Sequence changes in an antibody Fv modelled against a DUF2147 protein

Target, a DUF2147 domain-containing protein from Bradyrhizobium: MRQPSIALAAAAIFVLNAPASAGQTPESGYFLTQDKTGIVKLEPCGSNICGILVWGQDLKDGELDRGNPNPARRSRPICGMAVLQFARSGDNASAYDPATGKTERGFKVTGDASKLLLGGSDGETWVKTSQPSQPCR

Starting Fv: VH: QVQLQQPGAELVKPGASVKLSCKASGYTSNDNFFNWVKQRPGQGLEWIGNIVQVVVYTHYNEKFKNKATLTVDTSSSTAYMQLSSLTSDDSAVYYCANFANSKDYWGQGTLVTVSA VL: DIVMTQAAPSVPVTPGESVSISCRSSKSSLNRLSNNYIYWFLQRPGQSPQLLIYRVSNRASGVPDRFSGSGSGTAFTLRISRVEAEDVGVYYCLQNLADLYTFGAGTKLELK

The two are predicted to dock like this:
Amino acid sequence: MRQPSIALAAAAIFVLNAPASAGQTPESGYFLTQDKTGIVKLEPCGSNICGILVWGQDLKDGELDRGNPNPARRSRPICGMAVLQFARSGDNASAYDPATGKTERGFKVTGDASKLLLGGSDGETWVKTSQPSQPCR
Amino acid sequence: QVQLQQPGAELVKPGASVKLSCKASGYTSNDNFFNWVKQRPGQGLEWIGNIVQVVVYTHYNEKFKNKATLTVDTSSSTAYMQLSSLTSDDSAVYYCANFANSKDYWGQGTLVTVSA
Amino acid sequence: DIVMTQAAPSVPVTPGESVSISCRSSKSSLNRLSNNYIYWFLQRPGQSPQLLIYRVSNRASGVPDRFSGSGSGTAFTLRISRVEAEDVGVYYCLQNLADLYTFGAGTKLELK
């Protein structure tokens, strides 16, 4: 009776991690809005990425979101507000502008090391920048 | 009240350089976002570029990138535009302005005259 | 390069009339996000420009409600209802797109 061969060669499966794909959305950093009125810091927020307003042109200390279309939200501070939110894939993005009270929804965020593209190349471009020297409070 | 203060006039010779100032006064260091705009006599408005003081960001109209240099002095809240290699085509009023939000601020403009 | 076209170089008006001033972007199409960055300015004789409308349709602080902005795609309109004598001057549109700012050539509003 032949002894069975037990040597399965364990092929080491080298899982090549695909590099982050070109155009993967940034998940961190500071970005200057297209009209230069805000600096937004990207950070995790649950399963999503949030853009937190950390500086605003003419933004006063403790200024409240009094222009919000929802009266229940008008006592919320503008500084530190999530003004951008998107899935880590960049999908299902929404952006709120406290200067106008408008929200844009249902767009994709893409980008690279130098910029965010909100709604593709024909949309908004937010340029990567540094932490503001005088963040809002 | 935010005000942008510019000198009224500069008389300069062809081939020289000039450095135009725009001093911001009033509340706050957060308000220092400066656009520069050219207007030749009887002509329309032309955007030159801008500078964002809080992160030292500059951007230029391609037409002006070899003509204008934008800087800011944060300690005095003063923006500067240097115009180099002046010719008669550079004779114009130059405004500094901030117009991104619901409230805009404009300097009164500096009339630059390039003459021999 | 983007060109902002104001087809009418001047528009004569009688006080009390309503007028519209048009502005068109040379970009062949724009999505709703890029439409957010259209501005209108008035320059009265001998004065600095002043903002009337920001972000397509929002009136700047202190601007009367007889001024309104509208538009989408590549075509934008400033409407002035019940024109007053103080409204005379040159009206400029401006687009901010791709981190650039482009003025139209201007439309002069003149009293008949």
């Amino acid at each position: 009776m032949r002894q069975p061969s037990i040597a399965l060669a364990a092929a080491a499966i080298f899982v090549l991690n695909a590099p982050a794909s070109a155009g993967q959305t940034p998940e961190s950093g500071y970005f200057l809005t297209q009209d230069k009125t805000g600096i937004v810091k990207l950070e995790p927020c649950g399963s999503n990425i949030c853009g937190i307003l950390v500086w605003g042109q003419d933004l006063k200390d403790g200024e409240l979101d009094r222009g919000n279309p929802n009266p229940a939200r008008r006592s919320r501070p503008i500084c530190g507000m999530a003004v951008l939110q998107f899935a880590r894939s960049g999908d299902n993005a929404s952006a709120y502008d406290p200067a106008t009270g408008k929200t844009e929804r249902g767009f994709k965020v893409t980008g690279d090391a130098s910029k965010l593209l909100l709604g593709g190349s024909d949309g908004e471009t937010w340029v990567k920048t540094s932490q503001p020297s005088q963040p809002c409070r | 009240q935010v005000q942008l203060q510019q000198p009224g006039a500069e008389l300069v010779k062809p081939g020289a350089s000039v450095k135009l100032s725009c001093k911001a006064s009033g509340y706050t260091s957060n308000d220092n976002f400066f656009n520069w705009v050219k207007q030749r006599p009887g002509q329309g408005l032309e955007w030159i570029g801008n500078i964002v003081q809080v992160v030292v960001y500059t951007h230029y109209n391609e037409k002006f990138k070899n003509k204008a240099t934008l800087t800011v002095d944060t300690s005095s809240s003063t923006a500067y535009m240097q115009l180099s290699s002046l010719t008669s085509d550079d004779s114009a009023v130059y405004y500094c302005a901030n117009f991104a939000n619901s409230k805009d601020y404009w300097g009164q403009g500096t009339l630059v005259t390039v003459s021999a | 390069d983007i060109v902002m076209t104001q087809a009418a170089p001047s528009v004569p008006v009688t006080p009390g009339e309503s007028v519209s001033i048009s502005c068109r972007s040379s970009k062949s199409s724009l999505n709703r996000l890029s439409n957010n960055y259209i501005y209108w300015f008035l320059q009265r004789p001998g004065q600095s420009p002043q903002l009337l409308i920001y972000r397509v349709s929002n009136r700047a602080s202190g601007v009367p409600d007889r001024f309104s902005g509208s538009g989408s795609g590549t075509a934008f309109t400033l409407r002035i209802s019940r024109v007053e004598a103080e409204d005379v001057g040159v009206y400029y549109c401006l687009q901010n797109l791709a981190d650039l700012y482009t003025f139209g050539a201007g439309t002069k509003l003149e009293l008949k």

All structures and outcomes here were computed, and none was tested experimentally. Numbering is sequential along each chain. Binder residues are labelled heavy or light; unlabelled residues are the target's.

At the start, the heavy chain lay against a largely hydrophobic patch (L32, W55, V127, P132) and the loop holding Q57 and D58. The light chain covered F107 and L118, flanked by acidic E104 and E124. Both chains met the Q34–K36 loop. Each trial modified the baseline, the best design so far.

1. Heavy A100V + light Y39R + light Y54S. Heavy A100 grazed D35 and T37, light Y39 grazed D35, and light Y54 had no stable contact. The changes were predicted to disfavor binding and were dropped. Light R39 formed a salt bridge with D58, but the Fv adopted a different pose, obscuring the cause.

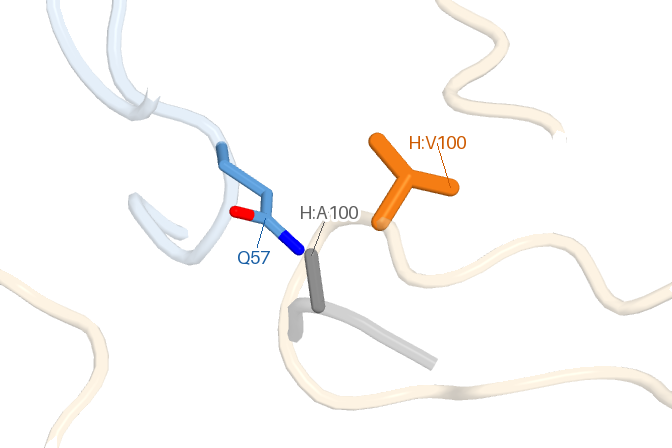
Heavy A100V near Q57, with the old side chain (gray) overlaid on the new pose, the new side chain orange and the target blue. Here and below, any dashes link polar atoms that lie close in one sampled model; some don't hold up in repeat predictions, and the text doesn't count them.

2. Heavy N30H + light K27N + light N31F. Heavy N30 skimmed W55–L59 and Q134, light N31 rested on G123, and light K27 was free of the target. The computed outcome was negative for binding, so the baseline stood. Light F31 added F107 and L118, but heavy H30 withdrew from the D58 loop, possibly offsetting that hydrophobic contact.

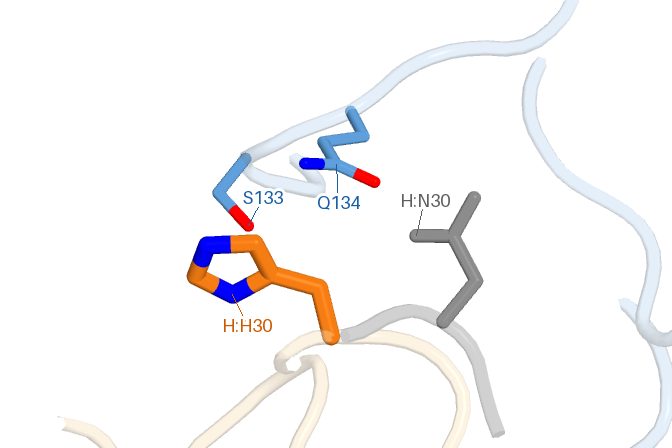
Heavy N30H near S133 and Q134, overlaid on the new pose.

3. Heavy Y105V + light R55D + light N96Y. Light R55 paired with D97, light N96 hydrogen-bonded to Q34, and heavy Y105 had no partner. The set produced a large predicted loss in binding and was discarded. No reliable pose emerged, so repulsion from D97 and crowding at Q34 remained conjectures.

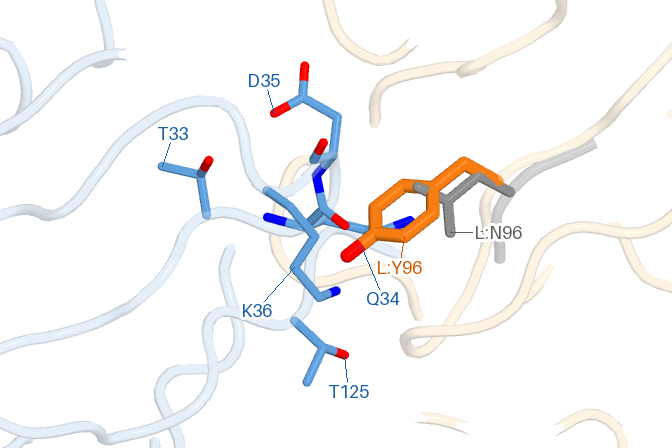
Light N96Y near Q34, D35 and K36, overlaid on the earlier pose.

4. Heavy F33D + heavy N98M + light N36Y. Heavy F33 lay against K36, heavy N98 hydrogen-bonded to Q57, and light N36 made no lasting contact. Modelling suggested that the changes hindered recognition, and they were dropped. The pose shifted. Heavy D33 touched K36 without forming a salt bridge, and methionine lost the Q57 bond, a plausible cost.

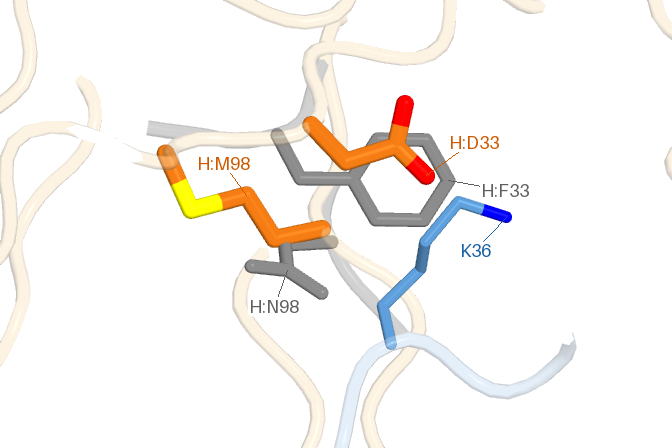
Heavy F33D + heavy N98M with K36, overlaid on the new pose.

5. Heavy V55I + light Y37S + light Y54H. Heavy V55 touched T129 and P132. Light Y37 covered Q34 and D35 and hydrogen-bonded to E124, while light Y54 was unengaged. The variant was a far looser predicted binder than the baseline, which stayed. Heavy I55 traded P132 for L32, and heavy V54 lost its S133 bonds. Light S37 kept none of tyrosine's contacts, probably being too short.

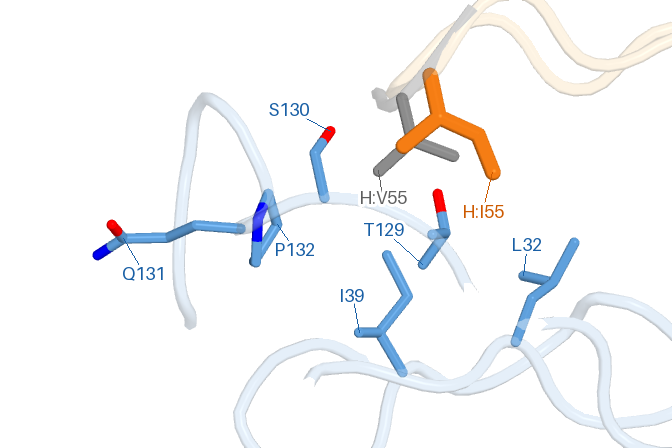
Heavy V55I among L32, T129 and P132.

6. Light N31V + light N96Y + light Y101H. The old residues respectively touched G123, hydrogen-bonded to Q34 and brushed Q34–K36. The set was modelled as strongly affinity-reducing and was not kept. Light Y96 bonded to Q34 and K36, but the other two positions disengaged. The bulky ring may have fitted only at its neighbours' expense.

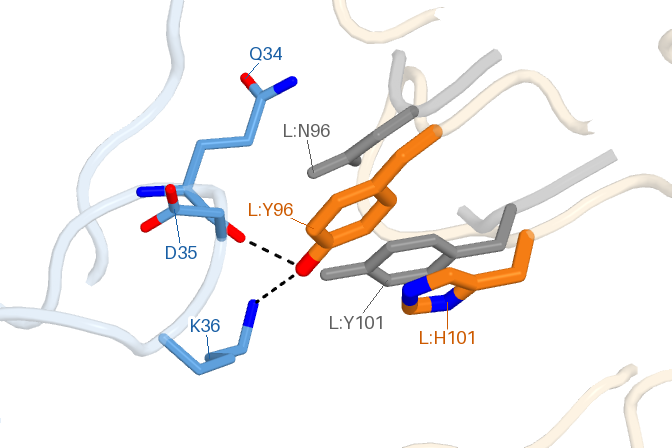
Light N96Y + light Y101H beside Q34, D35 and K36.

7. Heavy D31N + light V56A + light D99T. Heavy D31 bonded to the backbone of D58, bringing two negative charges close. Light D99 paired with K36, and light V56 had no partner. The changes were predicted to favor binding, and all three entered the baseline. Heavy N31 hydrogen-bonded to D58, heavy N30 gained a backbone bond there, and light N31 bonded to E124. Relief of charge repulsion plausibly outweighed losing the K36 salt bridge, though no change was tested alone.

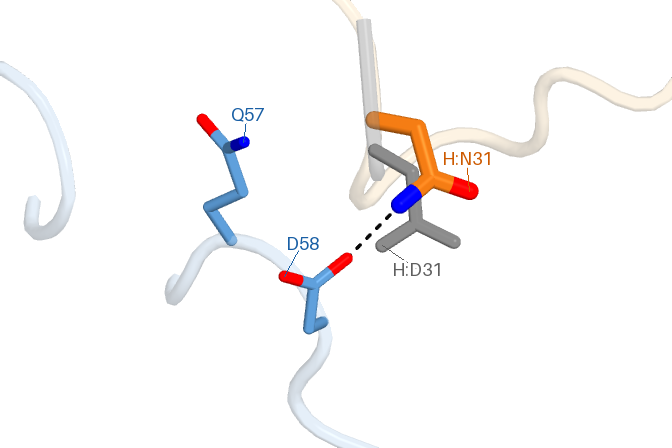
Heavy D31N beside Q57 and D58.

8. Heavy K103R + light N31S + light R32V. Heavy K103 was unengaged, and light N31 met G123 and E124. Light R32 paired with E104, touched F107 and G119, and hydrogen-bonded to R105, G106 and D122. Against the baseline, the computed effect on binding was negative, and nothing was kept. Light V32 retained only G119 and light S31 lost the E124 bond, suggesting that shorter side chains could not sustain this polar network.

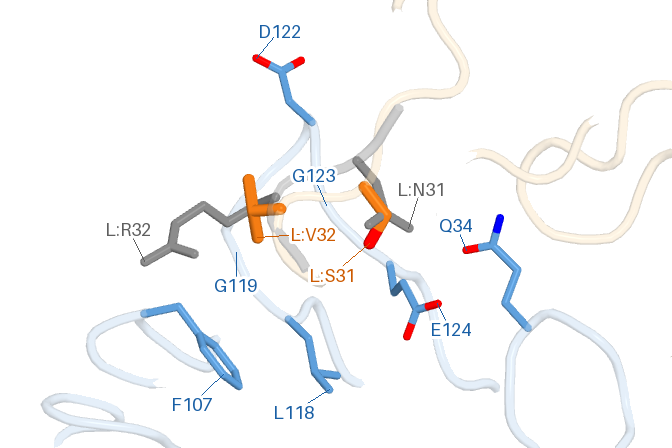
Light R32V + light N31S near F107, G119 and E124.

9. Heavy N30S + light L33I + light Y101F. Heavy N30 bonded to D58 and L59, light L33 sat on E104, F107, L118 and E124, and light Y101 grazed Q34 and D35. Introduced together, the changes produced a predicted loss in binding and were dropped. Light I33 kept the same partners, so the likelier costs were heavy S30 leaving the D58 loop and light F101 disengaging.

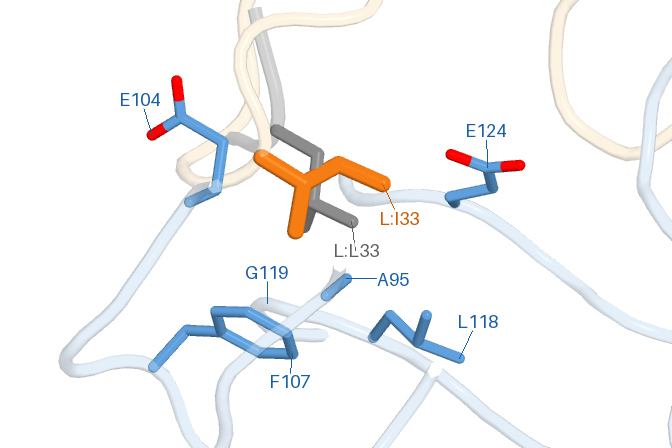
Light L33I among E104, F107, L118 and E124.

10. Heavy N32L + light N31Q + light L97P. Heavy N32 brushed W55, light N31 met G123 and E124, and light L97 brushed Q34. The model suggested greatly hindered recognition, leaving the baseline unchanged. Light Q31 merely grazed D122, heavy L32 made no stable contact, and heavy N30 lost its bonds to D58 and L59. Losing hydrogen bonds on both chains probably contributed.

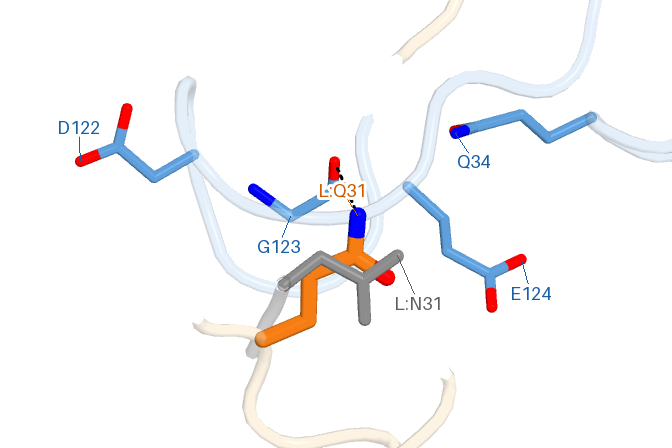
Light N31Q near D122, G123 and E124.

11. Light K27R + light S34Y + light A98S. Light K27 had no partner, light S34 hydrogen-bonded to E104, and light A98 skimmed Q34 and T125. The resulting Fv was predicted to bind much more loosely and was set aside. Light Y34 lost E104, and light N31 lost its E124 bond. Tyrosine may have been too large for serine's place.

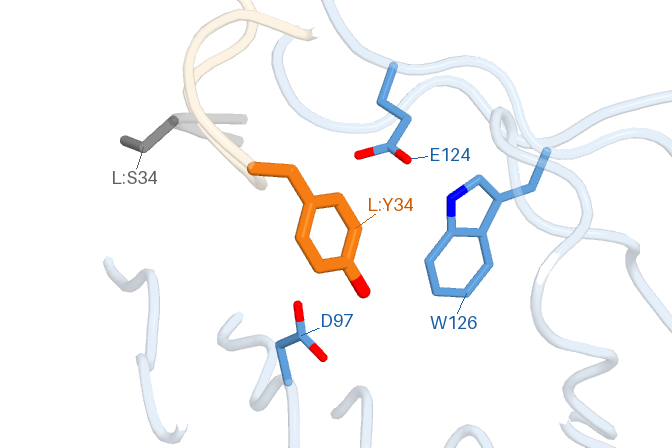
Light S34Y with D97, E124 and W126, overlaid on the new pose.

12. Heavy V54A + light L33A + light N96F. Heavy V54 contacted W55 and P132–Q134, light L33 covered the F107/L118 patch, and light N96 bonded to Q34. The combination was computed to be sharply affinity-reducing and was dropped. In a shifted pose, heavy A54 kept W55 and S133, light A33 kept only E104, and light F96 touched Q34 without a hydrogen bond. Reduced hydrophobic packing was a likely contributor.

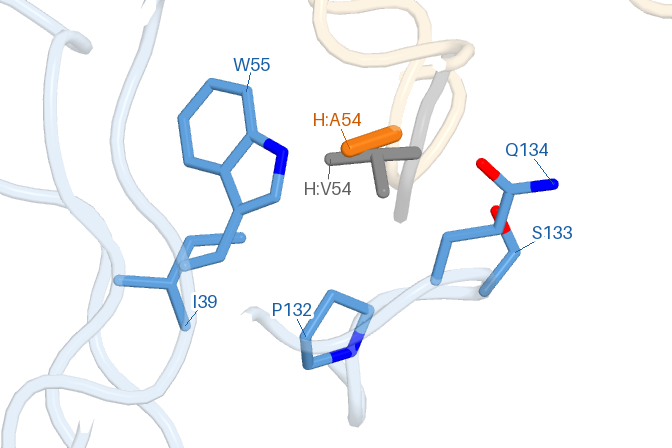
Heavy V54A near W55, P132 and S133.

13. Heavy A100Y + light L30P + light L33F. Heavy A100 grazed D35, T37 and Q57, light L30 was unengaged, and light L33 lay on the F107/L118 patch. The changes favored binding in the prediction, and all joined the baseline. Heavy Y100 packed against T37, Q57 and D58 and hydrogen-bonded to D58, which also gained a salt bridge from heavy K103. Light P30 met D122 and G123, while light F33 exchanged E124 for G119 and G123. The three rings probably filled the interface better, offsetting two lost bonds to D58, but their shares could not be separated.

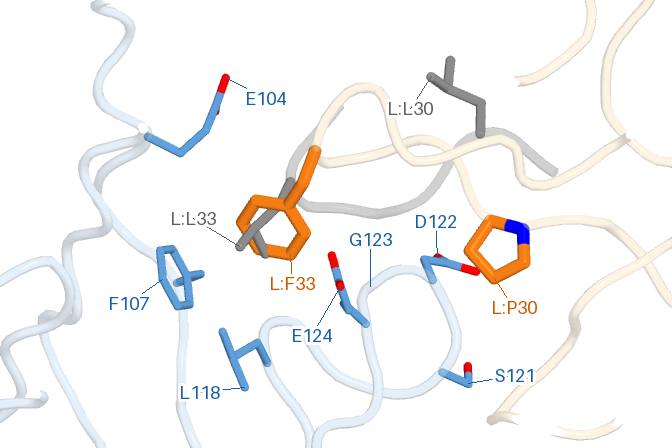
Light L33F + light L30P near F107, L118, D122 and G123.

14. Heavy V54I + heavy Y100D + heavy N101P. Heavy V54 met W55, P132 and S133, heavy Y100 met T37, Q57 and D58, and heavy N101 brushed D35 and T37. The computed outcome was strongly negative for binding, and the baseline held. Heavy I54 kept its packing but lost one S133 bond. Heavy D100 gave up the ring's contacts and put negative charge beside D58, probably the greater penalty.

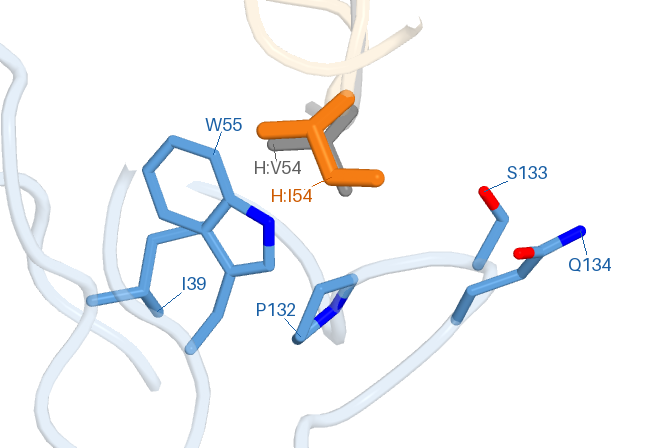
Heavy V54I near W55, P132, S133 and Q134.

15. Heavy Y57S + heavy Y100T + heavy K103N. Heavy Y57 covered L32, K36 and V127, while the other two held D58. The changes produced a large modelled loss in binding and were discarded. Heavy S57 only grazed T129, heavy T100 bonded to Q57 alone, and the salt bridge vanished. Small polar residues apparently could not replace the aromatic surface and positive charge.

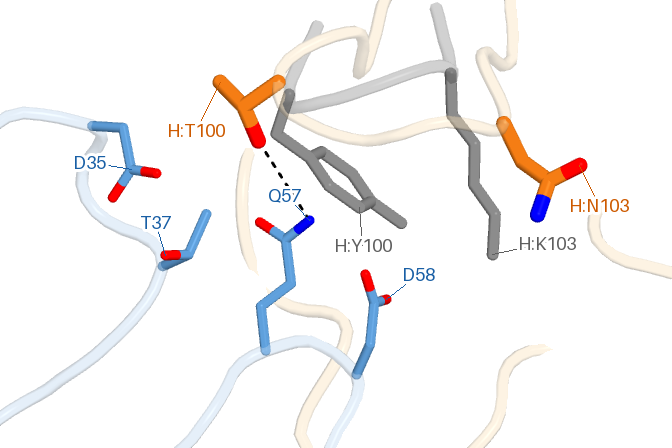
Heavy Y100T + heavy K103N near T37, Q57 and D58.

16. Light P30K + light R32S + light A98R. Light P30 rested on D122 and G123, light R32 touched F107, and light A98 skimmed Q34 and T125. Modelling suggested severely hindered recognition, and the baseline remained. Light R98 paired with D122 and light S32 bonded to E104, but light K30 disengaged and light F33 lost G119. The new polar contacts seemingly did not repay the lost packing.

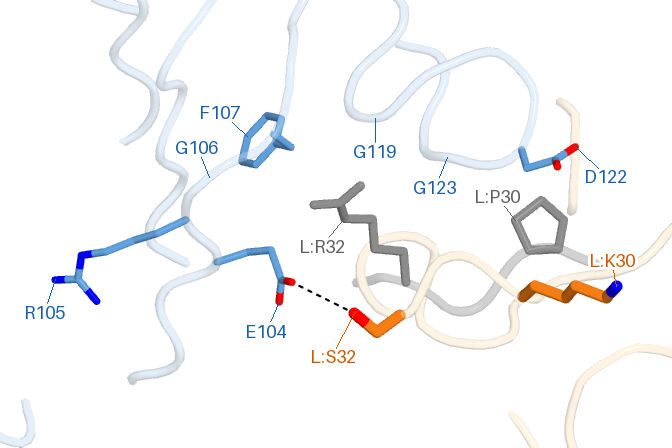
Light R32S + light P30K near E104, F107, D122 and G123.

The best design came from trial 13 and carried heavy D31N + heavy A100Y + light L30P + light L33F + light V56A + light D99T. It was predicted to bind far better than the starting Fv, with a confidently modelled interface.

Final Fv: VH: QVQLQQPGAELVKPGASVKLSCKASGYTSNNNFFNWVKQRPGQGLEWIGNIVQVVVYTHYNEKFKNKATLTVDTSSSTAYMQLSSLTSDDSAVYYCANFYNSKDYWGQGTLVTVSA VL: DIVMTQAAPSVPVTPGESVSISCRSSKSSPNRFSNNYIYWFLQRPGQSPQLLIYRASNRASGVPDRFSGSGSGTAFTLRISRVEAEDVGVYYCLQNLATLYTFGAGTKLELK

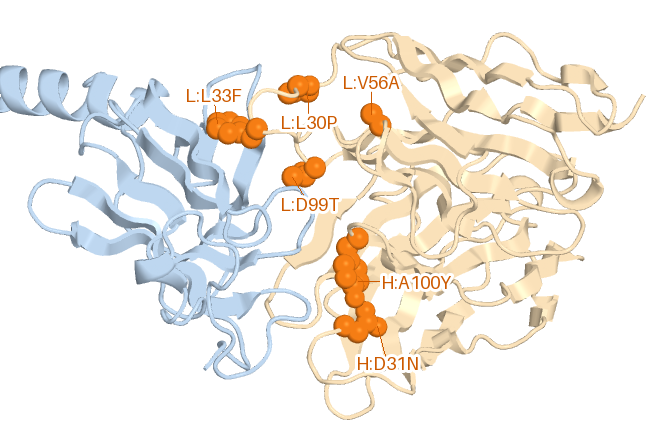
The final complex, with the target pale blue, the binder pale orange and side chains that differ from the start as orange spheres.

Because changes always came in threes, preferences at single positions are inferences. Around Q57 and D58, the predictions favored neutral hydrogen-bonding groups and a positive charge: asparagines at heavy 30–32, tyrosine at heavy 100 and lysine at heavy 103. The patch around L32, W55 and P132 suited valines at heavy 54 and 55 and tyrosine at heavy 57. Near F107, L118 and G123, they favored close packing from light P30, light R32 and light F33, with light Y37 and light N96 holding Q34.

The predictions argued against acidic residues at heavy 31 or 100, aromatics at light 34 or 96, replacing heavy N30 or light N31, and shrinking the side chains that supplied packing. An added salt bridge did not guarantee better predicted binding.